Tuning a nanobody against an Lrp/AsnC regulator

The target is an Lrp/AsnC family transcriptional regulator from Thermoprotei.

Target sequence: MAEILVFIVAEPSRLDSVGRAIKNIAGVKEVASVTGEYDLVVRIEAKDIETALRTVKDSILPIQGIRKTITSIIVEKY

Starting nanobody, numbered sequentially: QVQLVESGGGLVQAGGSLRLSCAVSGRTSSVLTMGWFRQAPGKEREFVATIRRFIDYTLYADSVKGRFTISRDTAKNMVFLQMNSLKIEDTALYYCAVSRHFIFNGGDDLSLYNYWGQGTQVTVSS

In silico complex, binder last:
């Protein structure tokens, strides 16, 4: 099993629609609207890193209203 | 923590080819996005091509599509730029850069790249 965090900057007028669309994607476990330099943080679980990253490429990036994404790979949970 | 050394630059006639290499050393396990950038005299540094670890995903600047190919050798921690059909406007100092971020959108944002090489000069003559 692999996990990633996706940090998203969204158009302000589309923030809620982006968050709701992401929630429906297979493998997405949590979607949170956050304070700071990003608007949303998404946690994705998949069988491996490649599948997790492909979820971002194929299912998240096409959503209208996303300006920028940065993806971090979770290497250890304490 | 990461060092980058570019090589392979030089003088070449228009229509010719060069292959640039970037040796990546140090804490290479943290490198997730790698790229080539260039800066011509009097111009701002610009994106040329990027490649990612773990997944086959490459991006190219419109000005180099079909002529340039980015690739990597994971075993040797090397990144390459094959430059074909070179034009006079390709004359620039070419930089290798890497990021600790996995970047899909916004790979042309230079602020996202943590480590940069010193550059290798490519000069295309008529």
């Amino acid at each position: 099993m692999a996990e990633i965090l996706v940090f998203i900057v969204a158009e302000p007028s589309r923030l809620d629609s982006v968050g709701r669309a992401i929630k429906n994607i297979a493998g997405v476990k949590e979607v949170a609207s956050v304070t700071g330099e990003y608007d949303l943080v998404v946690r994705i679980e998949a069988k491996d890193i490649e599948t997790a990253l492909r979820t971002v490429k194929d299912s998240i990036l096409p959503i209208q209203g996303i300006r920028k994404t940065i993806t971090s790979i979770i290497v250890e949970k304490y | 923590q990461v060092q980058l050394v570019e090589s392979g630059g030089g003088l070449v006639q228009a229509g010719g080819s060069l292959r640039l290499s970037c040796a990546v050393s140090g804490r290479t396990s943290s490198v997730l996005t790698m790229g080539w950038f260039r800066q011509a005299p009097g111009k701002e540094r610009e994106f040329v091509a990027t490649i990612r670890r773990f997944i086959d995903y490459t991006l190219y600047a419109d000005s180099v599509k079909g002529r340039f190919t980015i690739s990597r050798d994971t075993a040797k921690n090397m990144v390459f730029l094959q430059m074909n059909s070179l034009k006079i406007e390709d004359t620039a100092l070419y930089y290798c850069a890497v990021s600790r971020h996995f970047i899909f959108n916004g790979g042309d944002d230079l602020s996202l790249y943590n480590y940069w090489g010193q550059g290798t000069q490519v000069t295309v003559s008529s």

Every structure and outcome here is a computer's prediction, not a lab measurement.

Problem: The binder's Ile55, in CDR2, rests against the target's Leu53 and Arg54. If we change isoleucine 55 to leucine, do we lose predicted affinity?

Solution: No, it stays about level. Leucine keeps both contacts and adds target Glu50, so either greasy shape seems to suit this helix. The starting design remains the baseline.

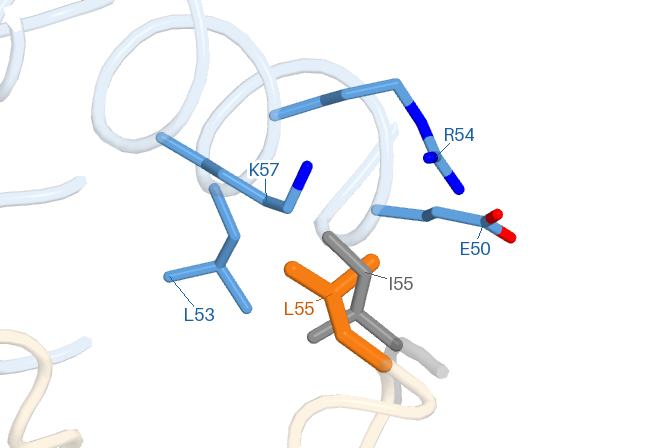
Isoleucine 55 to leucine near target Glu50, Leu53 and Arg54, with the old side chain gray, the new one orange and target residues blue. Dashes in these pictures mark polar contacts in a single prediction; the discussion ignores those that don't recur across predictions.

Problem: In CDR3, the binder's Phe102 touches target Leu53 and Thr71, and shares a backbone hydrogen bond with Thr71. Does phenylalanine 102 to arginine give better predicted affinity than the baseline?

Solution: No, far poorer. The variant has no reliable docked position, probably because burying a charge beside Leu53 is costly. Phenylalanine stays.

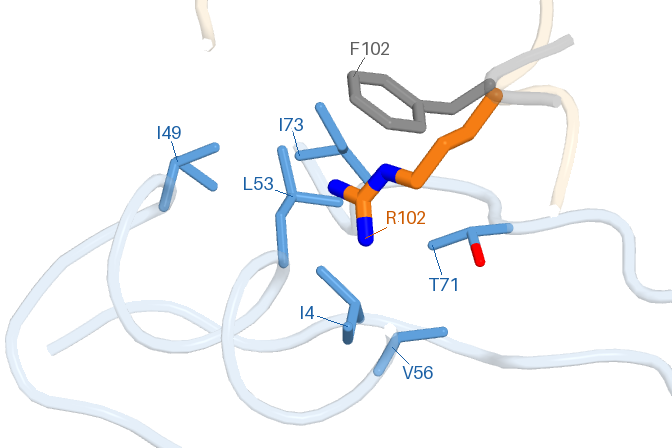
Phenylalanine 102 to arginine, overlaid on the earlier pose, near target Leu53 and Thr71.

Problem: The binder's Gly106, in CDR3, makes no lasting target contact. True or false: the glycine 106 to asparagine variant is predicted to bind less tightly.

Solution: False; it is modelled as binding more tightly. Asparagine lies against target Lys68 and hydrogen bonds to the backbone of Thr69. A small polar side chain seems well suited to this strand edge. The change joins the baseline.

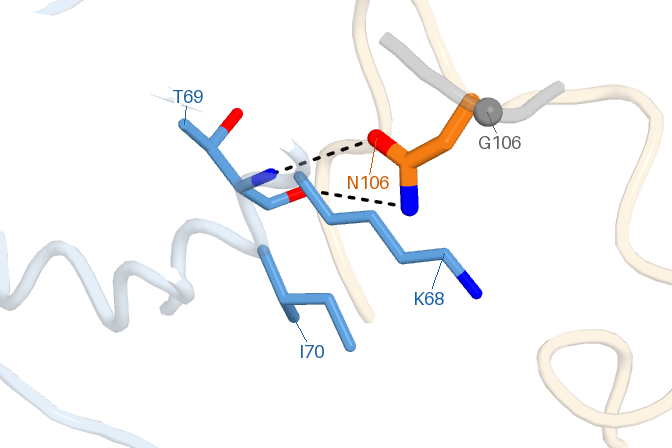
Glycine 106 to asparagine beside target Lys68, Thr69 and Ile70.

Problem: The binder's Arg100, in CDR3, has no steady target partner, while Phe102 meets target Leu53 and Thr71. Would arginine 100 to alanine plus phenylalanine 102 to isoleucine hurt the grip?

Solution: No, the predicted grip improves greatly. Ile102 keeps the Leu53 contact and the backbone bond to Thr71, while Ala100 makes no steady contact. Binder Asn105 gains target Leu61, and binder Phe54 lets go of Leu53. Isoleucine may favor the extended backbone needed to pair with a strand, but neither change is tested alone, so credit cannot be assigned. Both are carried forward.

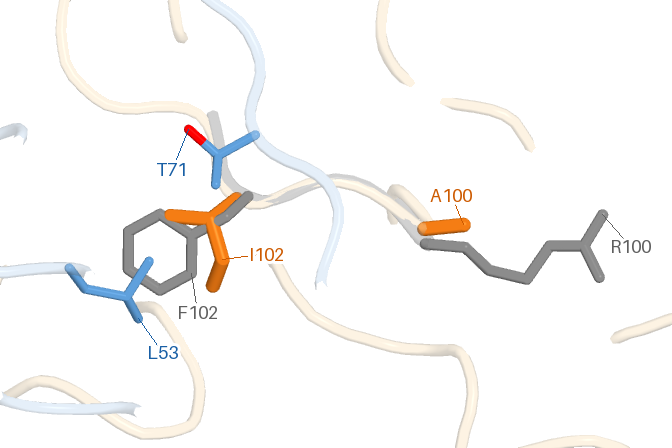
Phenylalanine 102 to isoleucine and arginine 100 to alanine, with target Leu53 and Thr71.

Problem: The binder's Tyr57, in CDR2, leans on target Lys57, and its Phe104, in CDR3, sits among target Leu53, Val56, Lys57 and Leu61. Assume we introduce tyrosine 57 to glutamine and phenylalanine 104 to proline. Is binding predicted to drop?

Solution: Yes, sharply, and the docking becomes uncertain. Two aromatic rings disappear and proline constrains the loop, so either change could be responsible. Neither is kept.

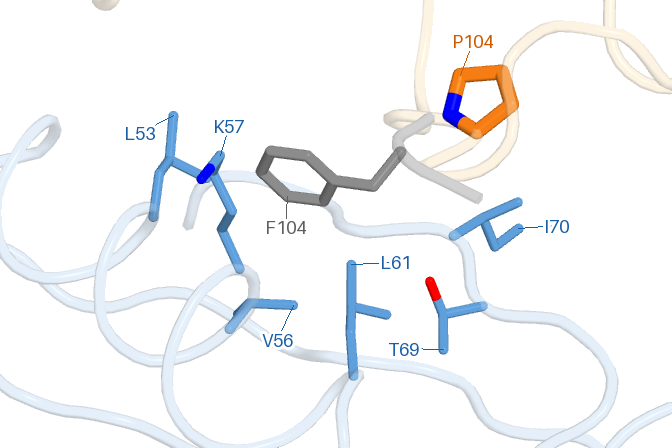
Phenylalanine 104 to proline, overlaid on the earlier pose, among target Leu53, Val56, Lys57 and Leu61.

Problem: The binder's Phe54, in CDR2, covers target Ile49 and Ile73. Does phenylalanine 54 to leucine weaken binding?

Solution: Yes, according to the prediction. Leucine touches Ile49 but loses Ile73, suggesting that it is too small to bridge them. The baseline stands.

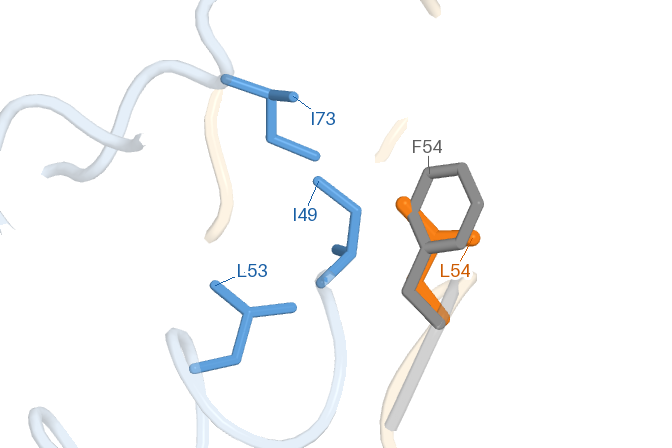
Phenylalanine 54 to leucine near target Ile49, Leu53 and Ile73.

Problem: The binder's Phe104 fills the hollow by target Leu53, Val56, Lys57 and Leu61, and its Asp109, in CDR3, forms a salt bridge with target Lys68. If we change phenylalanine 104 to arginine and aspartate 109 to glutamate, do we lose affinity?

Solution: Yes, predicted affinity falls steeply, and no dependable pose emerges. Arginine in a greasy hollow is the likelier cause, since glutamate preserves the negative charge, but this variant cannot separate them. Both are dropped.

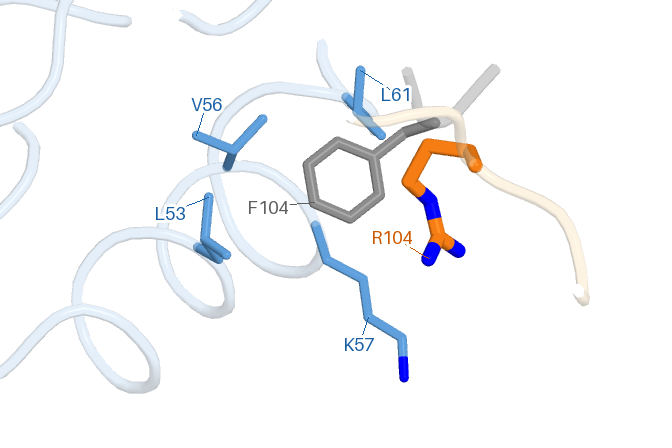
Phenylalanine 104 to arginine among target Leu53, Val56, Lys57 and Leu61.

Problem: The binder's Asp56, in CDR2, only grazes target Arg54. Does aspartate 56 to asparagine give better affinity than the baseline?

Solution: No, predicted affinity is about equal. Asparagine makes no steady contact, so this peripheral charge apparently contributes little. Aspartate stays.

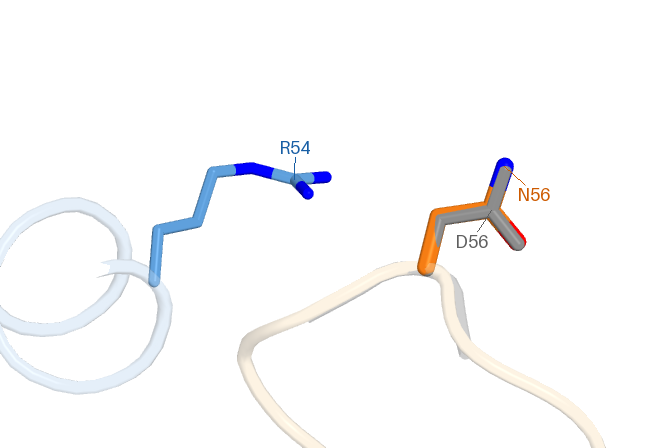
Aspartate 56 to asparagine near target Arg54.

Problem: The binder's Asp109 pairs with target Lys68, and its Leu112, also in CDR3, touches Lys68 and Ile70. True or false: the variant with aspartate 109 to glycine and leucine 112 to phenylalanine binds less tightly.

Solution: True, its computed binding is weaker. Phe112 keeps both contacts, but Gly109 has none. Binder Asp108 takes over the salt bridge, while Asn105 and Asn106 lose their packing against the target. The loop may be settling less favorably, though either change could be behind that. Neither is adopted.

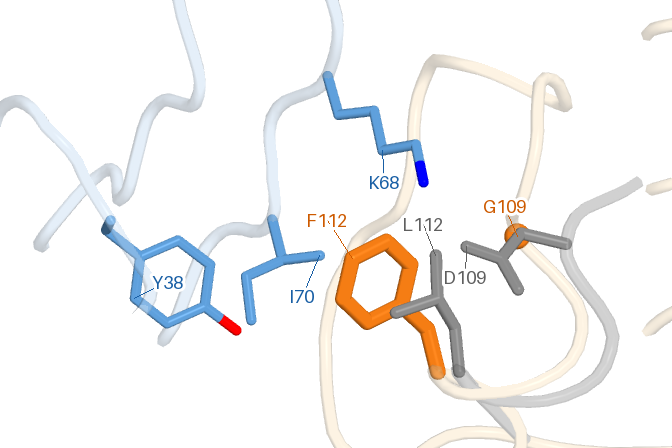
Leucine 112 to phenylalanine and aspartate 109 to glycine, with target Tyr38, Lys68 and Ile70.

Problem: The binder's Ile102 touches target Leu53 and bonds to the backbone of Thr71. Would isoleucine 102 to valine hurt the grip?

Solution: No, predicted binding holds steady. Valine keeps both interactions. Like isoleucine, it branches at the beta carbon, which may matter more than the missing methyl group. Isoleucine remains.

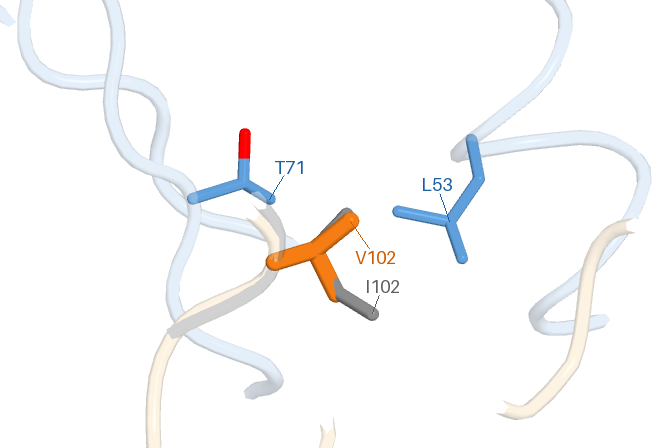
Isoleucine 102 to valine beside target Leu53 and Thr71.

Problem: The binder's Phe104 nestles against target Leu53, Val56, Lys57 and Leu61. Assume we introduce phenylalanine 104 to tyrosine. Is binding predicted to drop?

Solution: No, it stays about level. Tyrosine packs against the last three and hydrogen bonds to the backbone of Leu53. That bond may just repay the cost of burying a hydroxyl. The baseline is unchanged.

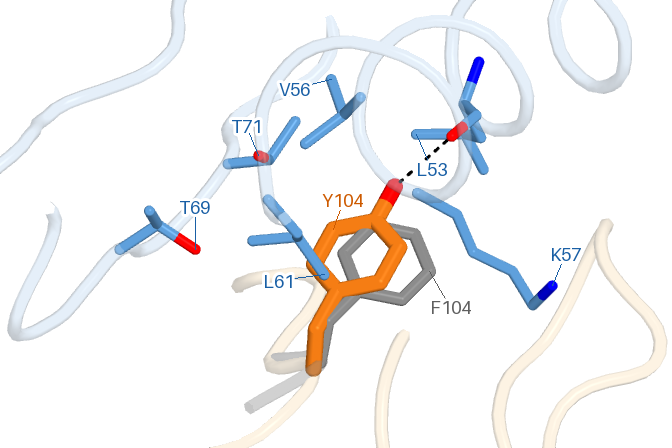
Phenylalanine 104 to tyrosine among target Leu53, Val56, Lys57 and Leu61.

Problem: The binder's Ile102 sits between target Leu53 and the Thr71 backbone. Does isoleucine 102 to glutamine weaken binding?

Solution: Yes, the predicted loss is large. Glutamine keeps both interactions and even packs against Thr71, so the contacts alone do not explain it. A polar amide is probably unwelcome beside Leu53. We keep isoleucine.

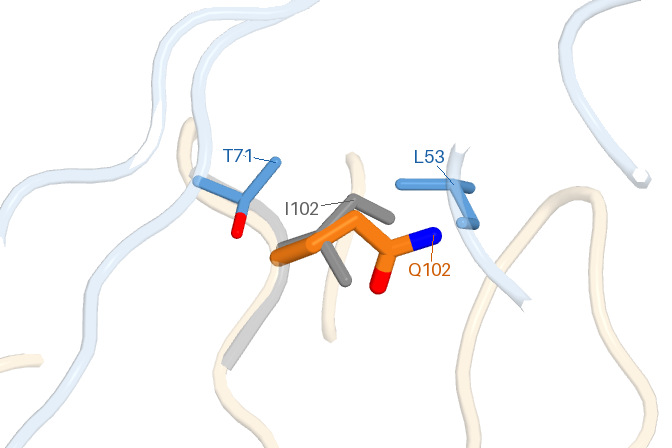
Isoleucine 102 to glutamine beside target Leu53 and Thr71.

Problem: The ring of the binder's Phe104 meets target Leu53, Val56, Lys57 and Leu61. If we change phenylalanine 104 to tryptophan, do we lose affinity?

Solution: No, we are predicted to gain it. Tryptophan keeps those partners, reaches Thr69 and Ile70, and hydrogen bonds to Thr71. Binder Ile55 also picks up target Lys57, and binder Tyr57 picks up Leu61. The larger ring seems to fill the space between helix and strand more completely. This becomes the baseline.

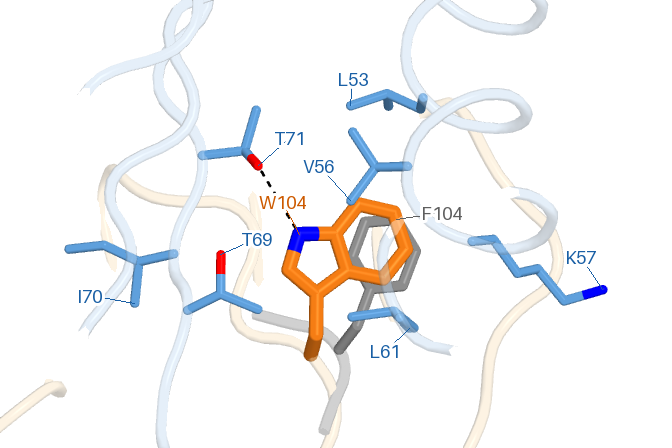
Phenylalanine 104 to tryptophan among target Leu53, Val56, Lys57, Leu61, Thr69, Ile70 and Thr71.

Problem: The binder's Asp109 still forms its salt bridge with target Lys68. Does aspartate 109 to lysine give better affinity than the baseline?

Solution: No, predicted affinity is poorer. The bridge vanishes, and Lys109 finds no steady partner. Binder Asn106 regains its bond to the Thr69 backbone, but that apparently cannot offset trading attraction for like charges. Aspartate stays.

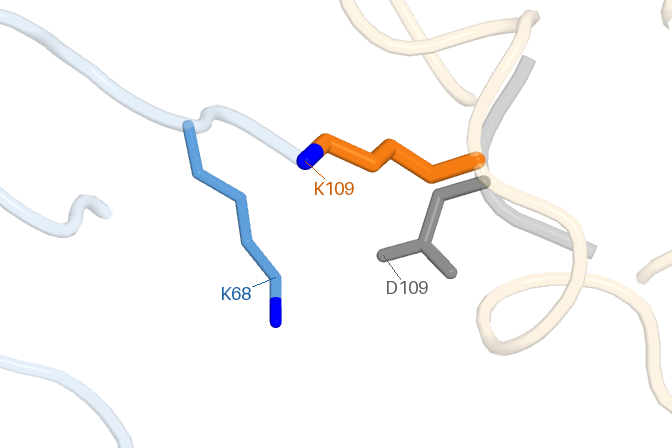
Aspartate 109 to lysine near target Lys68.

Problem: The binder's Ile102 contacts target Leu53 and pairs with the Thr71 backbone. True or false: the isoleucine 102 to leucine variant binds less tightly.

Solution: True, in the prediction. Leucine keeps both interactions, but binder His101 loses its packing on target Ser72, and binder Leu112 loses Ile70. Moving the branch outward may unsettle the loop along the strand. The baseline holds.

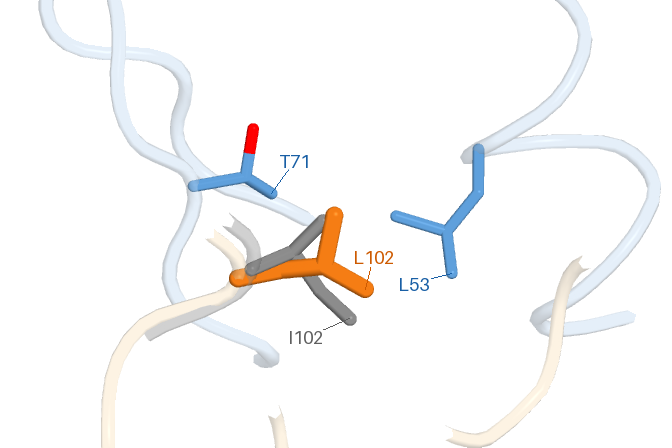
Isoleucine 102 to leucine beside target Leu53 and Thr71.

Problem: The binder's Trp104 spans from target Leu53, Val56, Lys57 and Leu61 across to Thr69, Ile70 and Thr71. Would tryptophan 104 to histidine hurt the grip?

Solution: Yes, predicted binding weakens greatly. Histidine keeps a hydrogen bond to Thr71 and adds a backbone bond with Thr69, but loses Leu53 and Lys57. Polar bonds seem a poor substitute for hydrophobic bulk here. Tryptophan stays.

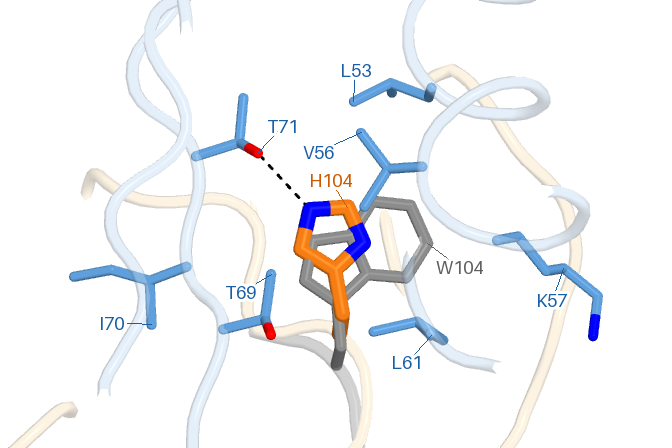
Tryptophan 104 to histidine among target Leu53, Val56, Lys57, Leu61, Thr69 and Thr71.

Problem: The binder's Leu32, in CDR1, touches target Ile73. Assume we introduce leucine 32 to phenylalanine. Is binding predicted to drop?

Solution: Yes, it drops. Phenylalanine still touches Ile73, so the contacts offer no explanation, though crowding is possible. Leucine remains.

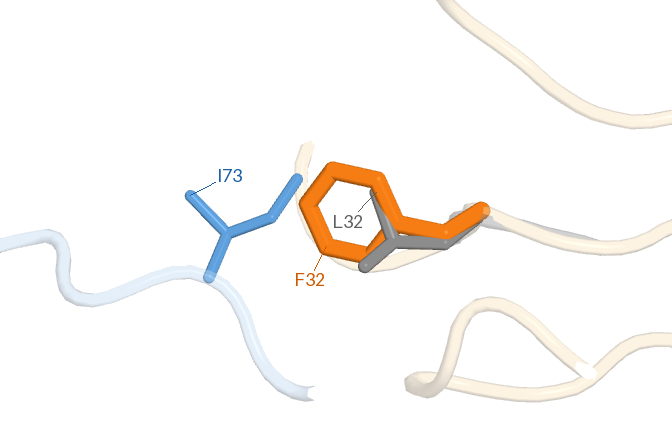
Leucine 32 to phenylalanine against target Ile73.

Problem: The binder's Leu112 now rests only on target Ile70. Does leucine 112 to arginine weaken binding?

Solution: No, computed binding looks unaffected. Arginine also lies on Ile70, probably through its hydrocarbon stem, with its charge free to face water. Binder Asn105 replaces Asn106 against target Lys68. The change is not adopted.

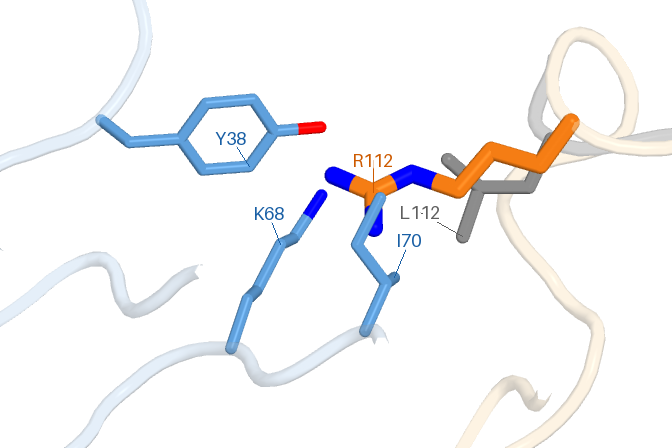
Leucine 112 to arginine near target Tyr38, Lys68 and Ile70.

Problem: The binder's Phe54 bridges target Ile49 and Ile73. If we change phenylalanine 54 to tyrosine, do we lose affinity?

Solution: No, predicted affinity is about the same. Tyrosine keeps both contacts, suggesting that the ring does the work. Phenylalanine stays.

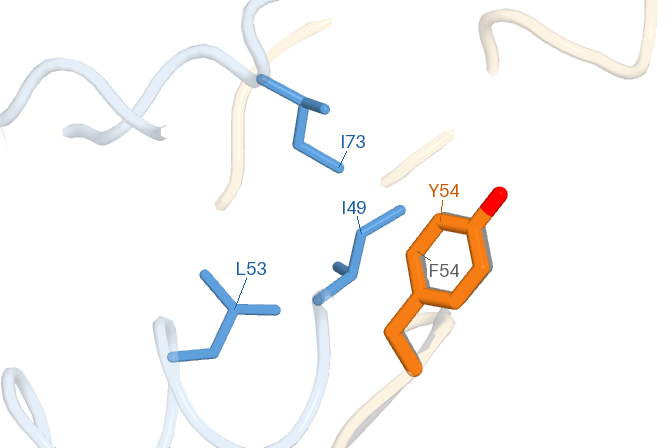
Phenylalanine 54 to tyrosine near target Ile49, Leu53 and Ile73.

The best design carries arginine 100 to alanine, phenylalanine 102 to isoleucine, phenylalanine 104 to tryptophan and glycine 106 to asparagine. Its interface is confidently modelled, and it is predicted to bind far better than the start.

Final sequence: QVQLVESGGGLVQAGGSLRLSCAVSGRTSSVLTMGWFRQAPGKEREFVATIRRFIDYTLYADSVKGRFTISRDTAKNMVFLQMNSLKIEDTALYYCAVSAHIIWNNGDDLSLYNYWGQGTQVTVSS

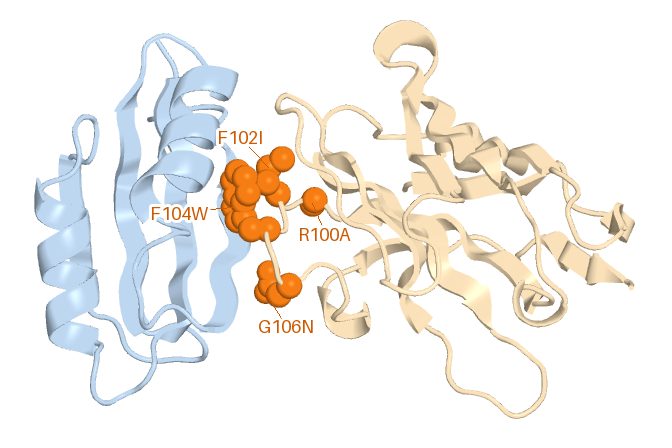
The final complex, with the target pale blue, the binder pale orange and the changed side chains as orange spheres.

The predictions favor a binder whose CDR3 pairs with the target's strand at Thr71 and fills the greasy space beside the helix. Binder position 104 wants a large aromatic, with tryptophan best, phenylalanine and tyrosine behind, and histidine far worse. Position 102 wants a beta-branched hydrophobe, isoleucine or valine, against target Leu53. Leucine there does worse, and glutamine or arginine much worse.

Around that core, the predictions favor an aromatic ring at binder position 54 across target Ile49 and Ile73, leucine over phenylalanine at 32, and asparagine at 106 and aspartate at 109 facing target Lys68. Positions 55, 56 and 112 tolerate the single changes tried. Avoid small polar or charged side chains in the hydrophobic core, and a positive charge at 109.